# Side-chain changes in a minibinder against a flavohemoprotein globin domain

The target was the globin domain of the flavohemoprotein from Salmonella typhimurium. Its site spanned several helices and their connecting loops, mixing hydrophobic, polar and charged side chains.

Target sequence: MLDAQTIATVKATIPLLVETGPKLTAHFYDRMFTHNPELKEIFNMSNQRNGDQREALFNAIAAYASNIENLPALLPAVEKIAQKHTSFQIKPEQYNIVGTHLLATLDEMFNPGQEVLDAWGKAYGVLANVFIHREA

Starting binder, 81 residues: SEREEFERQLERMARAAMELARDLGFDEEKMRRIIERYREAARRASPEQQEGVLMLMSLDLFFNMLAAAFRQAARRQRRNQ

Co-folded model of the target and the binder:
């Protein structure tokens, strides 16, 4: 569970997330392509250069931040997704890679200070742990 | 073969995503469009690209499902209050 300071800090970033929009997620994917150039061609082959996948990530981030204080109400749906997610065969280290690129993106675009980065790290960790602990 | 296993894994993910969309009431047409884009990428993928196709597909489906779930849960929470 997240403490009140973490929730408040995450929610305080919402206006900045809304102002930035899909540019935040474009930066995320550009980072991934820099560290994994082989993914860039795959991304282009899926015909997503015009922002469809970037929009999906932004929508998920914004929706999570907007509902972060309601985590207990969210968990039943997240658990159902996690139960089916084992069919996707995603490895735990891939959740960590996603988190690393997400936090670095926030840092590089906004330079928001360590308190904000720590709050987002904790928020992501709560979500990721639902999936990591379900994969036994 | 490696290609056949890759295709089986991709289709397994597609079936799981569609089952979740039906079970949770998400936009099934949107999920189908995402899946078809990755089928297209899969048809063009070289052997070294296959794991990357599965990774990007899973992330795209995952984020879309989470966004939908968060919106639905928020609506239910408000109604129950």
């Amino acid at each position: 569970m997240l403490d009140a300071q973490t929730i408040a800090t995450v929610k305080a970033t919402i206006p900045l997330l809304v102002e930035t929009g899909p540019k935040l997620t474009a930066h995320f994917y550009d980072r991934m392509f820099t560290h994994n150039p082989e993914l860039k061609e795959i991304f282009n082959m899926s015909n997503q250069r015009n922002g469809d996948q970037r929009e999906a990530l932004f929508n998920a981030i914004a929706a999570y931040a907007s509902n972060i204080e309601n985590l207990p109400a969210l968990l039943p749906a997240v658990e159902k997704i996690a139960q089916k997610h084992t069919s996707f065969q995603i490895k735990p280290e891939q959740y960590n890679i996603v988190g690393t690129h997400l936090l670095a993106t926030l840092d590089e675009m906004f330079n928001p200070g360590q308190e904000v980065l720590d709050a987002w790290g904790k928020a992501y960790g709560v979500l990721a742990n639902v999936f990591i602990h379900r994969e036994a | 073969s490696e290609r056949e296993e890759f295709e089986r894994q991709l289709e397994r993910m597609a079936r799981a995503a569609m089952e979740l969309a039906r079970d949770l009431g998400f936009d099934e047409e949107k999920m189908r469009r995402i899946i078809e884009r990755y089928r297209e990428a899969a048809r063009r993928a070289s052997p070294e690209q296959q794991e990357g196709v599965l990774m990007l597909m899973s992330l795209d489906l995952f984020f879309n499902m989470l966004a939908a779930a968060f919106r639905q849960a928020a609506r239910r929470q408000r109604r129950n209050q």

All structures and outcomes here are computational predictions, untested by experiment. Each step changed binder residues in the working design, the best found so far, and was ranked against it.

## Binder helix 3 and its surroundings

Step 1 combined L24M and L56N. Binder L24, in helix 1, lay against target K80, and L56, in helix 3, against target L39, I42 and F43. The variant ranked about level and was not kept. M24 added target A77, while N56 retained only I42. Either the lost hydrophobic contact mattered little or the methionine compensated.

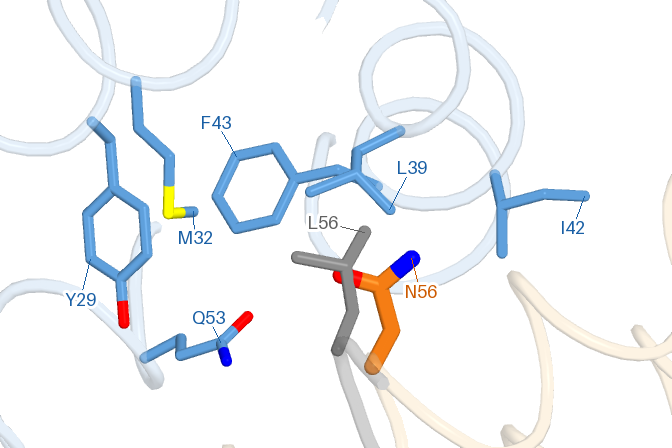
L56N is shown with the old side chain gray, the new one orange, and target residues including L39, I42 and F43 blue. These views use one predicted model apiece and draw its polar contacts as dashes; the text counts only contacts that most of the models share.

Step 2 paired L56N, again replacing the leucine on target L39, I42 and F43, with N64Y, where the asparagine had grazed target A56. The pair was expected to hurt and was dropped. Neither new residue could be placed reliably, so contacts offered no explanation.

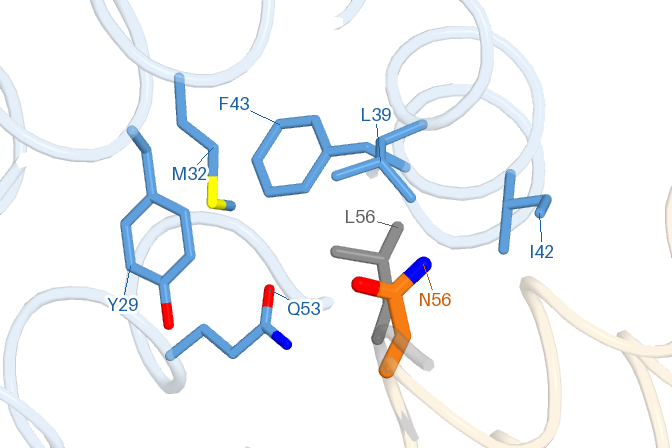
L56N is shown beside target L39, I42, F43 and Q53.

Step 3 made Q49N, F62R and M65Q in helix 3. Q49 had hydrogen-bonded to target E41 and touched I42, F62 had rested on target F131, and M65 on target F88. The result ranked far higher and became the working design. R62 kept F131, reached target I90, hydrogen-bonded to target H85 and Y95, and formed a salt bridge with target E135. Q65 met target I81 and also bonded to H85, while N49 kept only I42. Supplying partners for the polar groups in this pocket probably helped, although no change was tested alone.

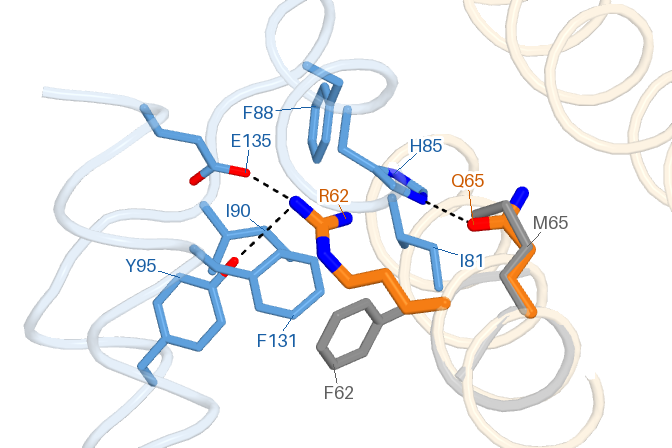
F62R and M65Q are shown among target I81, H85, Y95, F131 and E135.

Step 4 introduced L59W and F63Y, where L59 had touched target I90 and F63 had covered target A56 and L57. The ranking was essentially unchanged, and the working design stood. W59 added target Y95 and V98, and Y63 touched target Q53, but helix 1 lost contacts with target K84, S87 and F88. The larger rings apparently fitted without a net benefit.

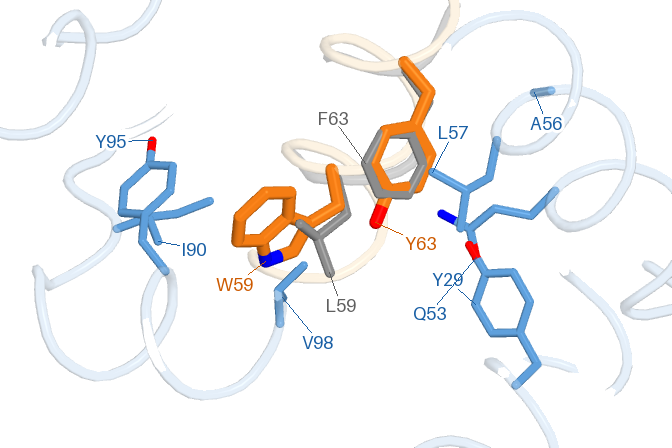
F63Y and L59W are shown with target Q53, A56, L57, I90, Y95 and V98.

Step 5 brought together Q9R, L24M and L56F. Q9 had contacted target S87 and F88, L24 target K80, and L56 the target's L39, I42 and F43 patch. These changes were expected to help, and all were carried forward. F56 extended to target M32 and made a backbone hydrogen bond to target Q53. M24 added target A77, binder D23 gained a salt bridge with K80, and R9 made little contact. Fuller coverage of the hydrophobic patch was one plausible contribution.

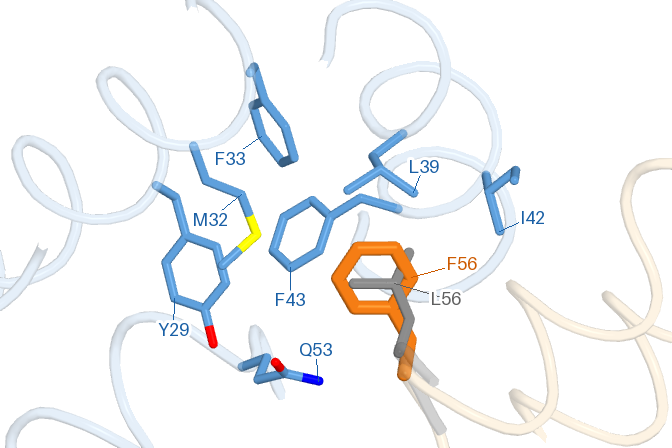
L56F is shown with target M32, L39, I42, F43 and Q53.

Step 6 tried F56Y, F70W and A74L. F56 had occupied that same patch, F70 had nestled among target A63, Y64, L74, V78 and L127, and binder A74 had skimmed target N67. The variant ranked far lower and was discarded. The binder shifted, with W70 lying against target N67, N70 and L74. Y56 lost target I42, and the new leucine remained marginal. Tryptophan may have been too bulky for the phenylalanine's pocket, though the tyrosine hydroxyl could also have contributed.

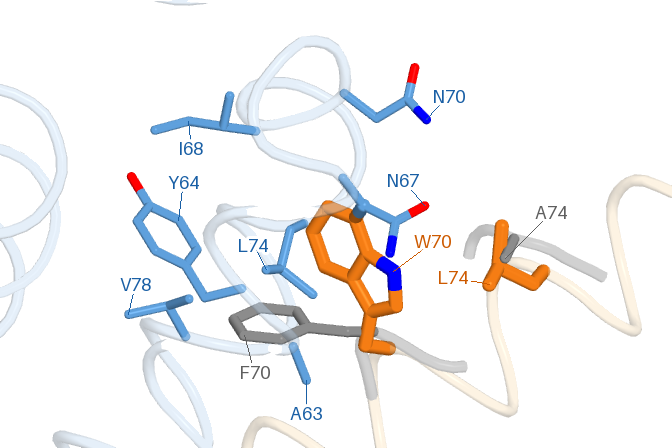
F70W and A74L are shown near target A63, Y64, N67, N70 and L74.

## Binder helices 1 and 2 and the adjoining pockets

Step 7 made M24Y and A41V. M24 had lain on target A77 and K80, and A41, in helix 2, on target M45. This pair ranked lower and was set aside. V41 added target S46, but Y24 lost A77 and the salt bridge from binder D23 to K80 disappeared. A rigid ring may have suited this edge less well than flexible methionine.

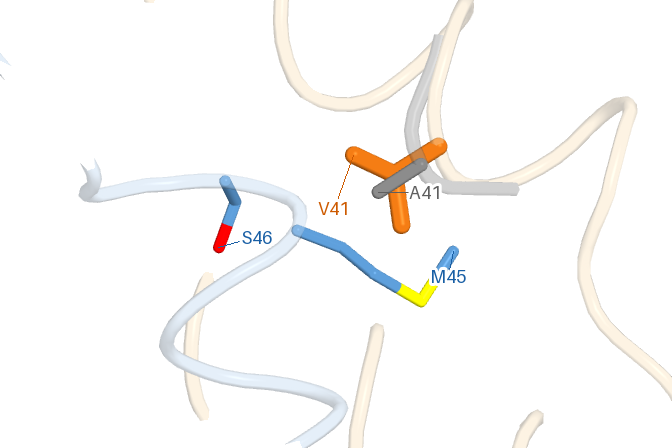
A41V is shown next to target M45 and S46.

Step 8 combined M24F, R62M and R71N. M24 had touched target A77 and K80, R62 had held its polar network with target Y95 and E135, and R71 had only brushed target N59. The combination was expected to hurt and was not adopted. M62 still lay against target Y95 and F131, but without hydrogen bonds or a salt bridge. F24 traded K80 for target I81, and N71 stayed peripheral. Losing the arginine's charged tip was a likely cost, though not an isolated one.

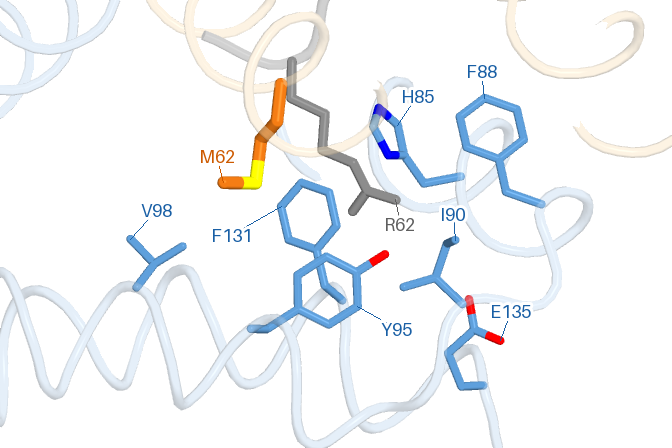
R62M is shown among target H85, Y95, F131 and E135.

Step 9 introduced L20Y, Y38S and F63N. L20 had sat against target K80, I81 and K84, Y38 had touched target S46 and hydrogen-bonded to N47 and Q53, and F63 had covered target Q53, A56 and L57. The design ranked far lower and was rejected. The binder moved, Y20 lost K80, and S38 found no lasting partner. N63 stayed by A56 and L57 and bonded to target Y29. Small polar residues probably could not replace the surface buried by the aromatic rings.

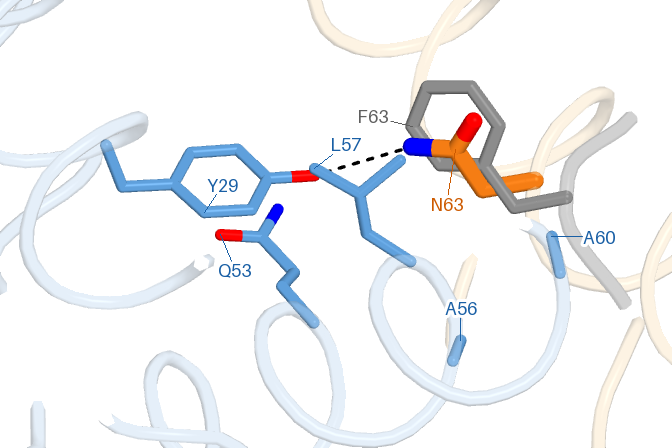
F63N is shown with target Y29, Q53, A56 and L57.

Step 10 paired A16E with R71N. A16 had touched target K84, while R71 had scarcely reached target N59. The pair was expected to hurt, so the working design remained. E16 hydrogen-bonded to target T86 and S87, but binder L20 and D23 lost their contacts with target K80, and N71 made little contact. The new bonds may not have repaid those losses and the cost of removing water from a carboxylate.

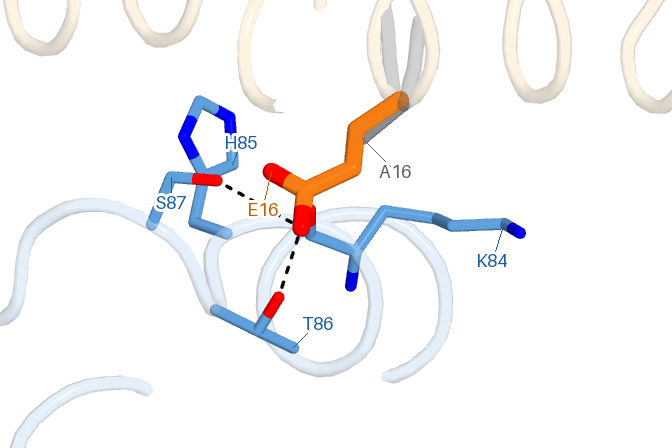
A16E is shown beside target K84, H85, T86 and S87.

Step 11 made G52Y and L61Q, at helix 3 positions in only faint contact with target I42 and H85, respectively. The variant probably ranked lower and was not kept. Y52 hydrogen-bonded to target E38 and leaned on L39, while Q61 remained marginal. These contacts did not clearly explain the result.

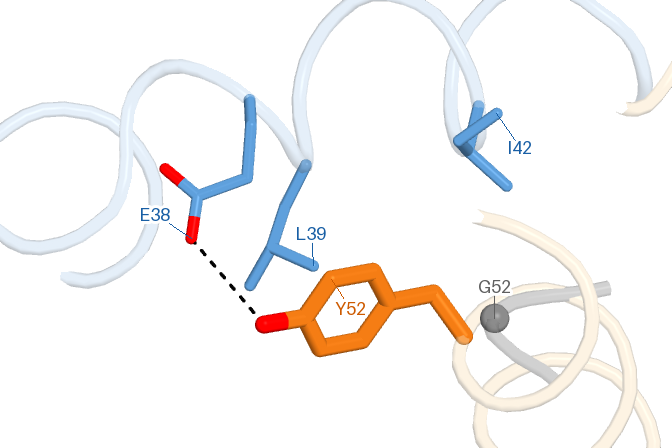
G52Y is shown near target E38, L39 and I42.

## The target surfaces around F88 and F43

Step 12 tried A16W and L54M, where A16 had touched target K84 and L54 target F88. The result ranked slightly higher and became the working design. W16 spanned K84 and target S87, while M54 stayed on F88. The broad tryptophan ring may have covered a little more of the target, although its effect was not separated from the methionine's.

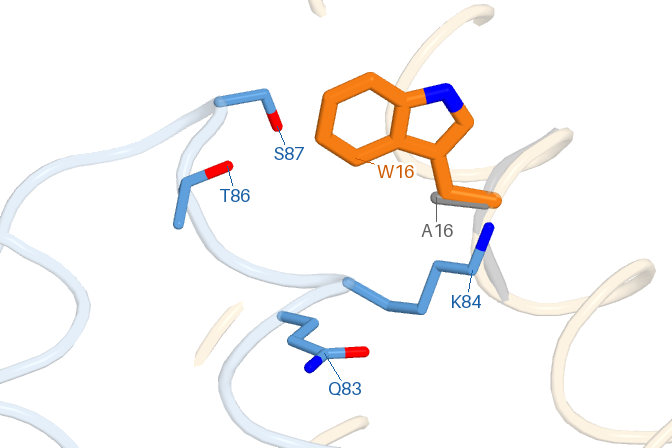
A16W is shown with target Q83, K84, T86 and S87.

Step 13 combined R37H, A41M and F56S. R37 had bonded to the backbone of target S46, A41 had touched target M45 and S46, and F56 had covered target L39, I42 and F43. The changes were expected to hurt slightly and were dropped. Of that patch, S56 kept only F43, but M41 reached I42, and H37 contacted target S46 and R49. The small penalty suggested, as in step 1, that a smaller residue at binder position 56 could be partly tolerated.

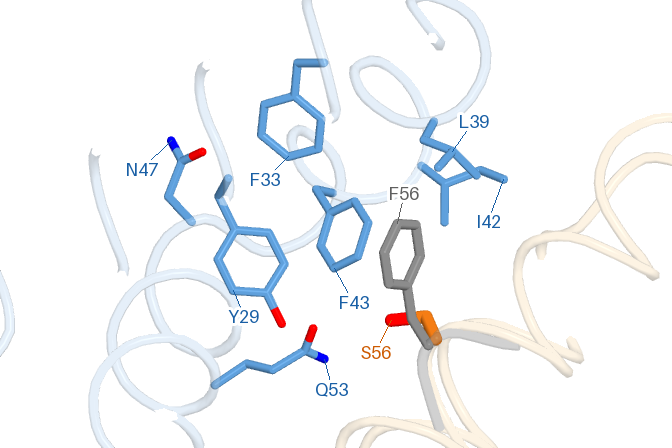
F56S is shown with target L39, I42, F43 and Q53.

Step 14 made S58Y and F63I. S58 had hydrogen-bonded to target H85 and touched F88, and F63 had rested on target Q53, A56 and L57. This variant ranked far lower and was discarded. Y58 lost the H85 bond and bonded instead to target Y95 and E135, both partners of binder R62. I63 lost Q53, and binder W16 and E19 lost target K84. Tyrosine may have crowded the arginine's pocket, and removing the ring at binder position 63 may also have been costly, as in step 9.

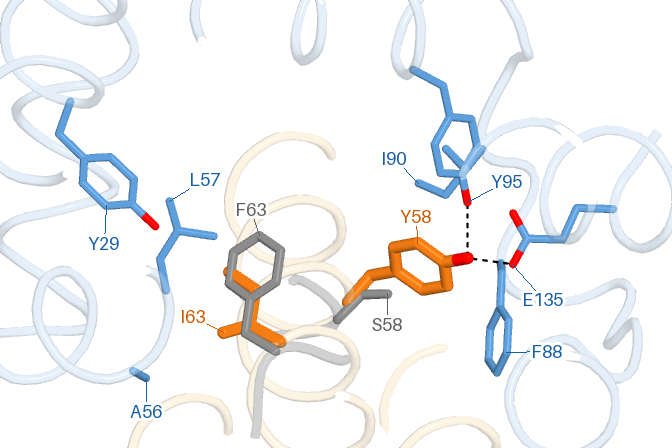
F63I and S58Y are shown with target A56, L57, F88, Y95 and E135.

Step 15 paired L59I with R62S. L59 had touched target I90, and R62 had engaged target H85, F88, I90, Y95, F131 and E135. The pair was expected to hurt greatly and was not adopted. S62 made only a hydrogen bond to H85, I59 moved to target V98, and the binder shifted. Serine was probably too short to span the pocket and, like methionine in step 8, offered no charge to pair with E135.

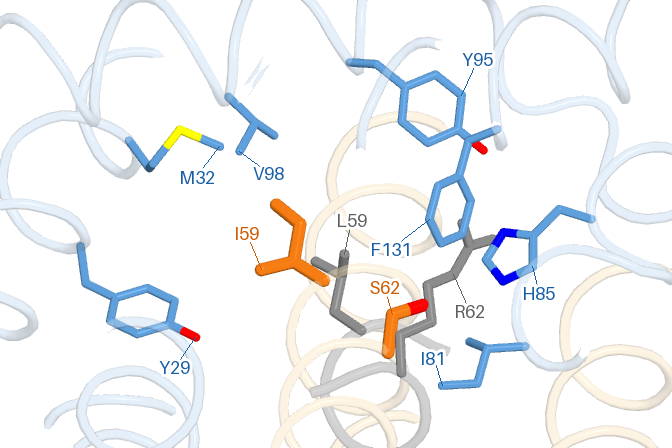
R62S and L59I are shown among target H85, Y95, V98 and F131.

## The whole interface

The best design came from step 12 and carried Q9R, A16W, L24M, Q49N, L54M, L56F, F62R and M65Q. It ranked far higher than the start, and its interface was predicted with confidence.

Final sequence: SEREEFERRLERMARWAMELARDMGFDEEKMRRIIERYREAARRASPENQEGVMMFMSLDLRFNQLAAAFRQAARRQRRNQ

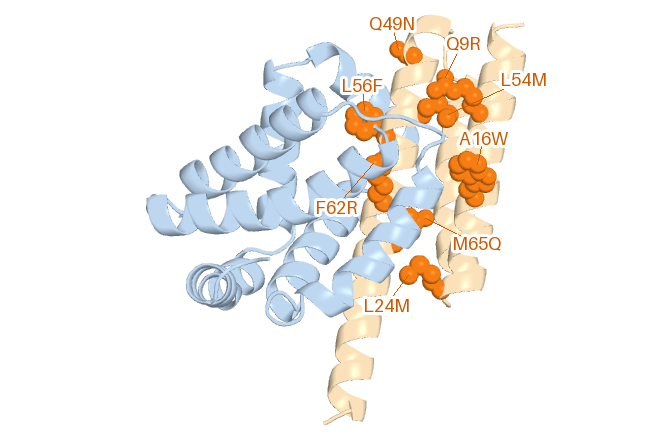
The final complex is shown with the target pale blue, the binder pale orange, and side chains that differ from the start as orange spheres.

Because changes came in groups, preferences at single positions remained inferences. The predictions favored an interface carried by binder helix 3, with arginine at 62 reaching target Y95 and E135, and serine at 58 and glutamine at 65 bonding to target H85. Around this polar center they favored an aromatic ring at binder position 63, phenylalanine at 70 and, less strictly, a large hydrophobic residue at 56. Binder Y38 supported the interface from helix 2, while W16, L20 and M24 covered the target from A77 to S87, alongside salt bridges from binder E19 and D23.

The predictions disfavored combinations that removed binder R62, replaced the rings at 38 or 63, enlarged 58 or 70, or placed an aromatic residue at 24 or glutamate at 16. New contacts were generally not expected to help when they displaced these established ones.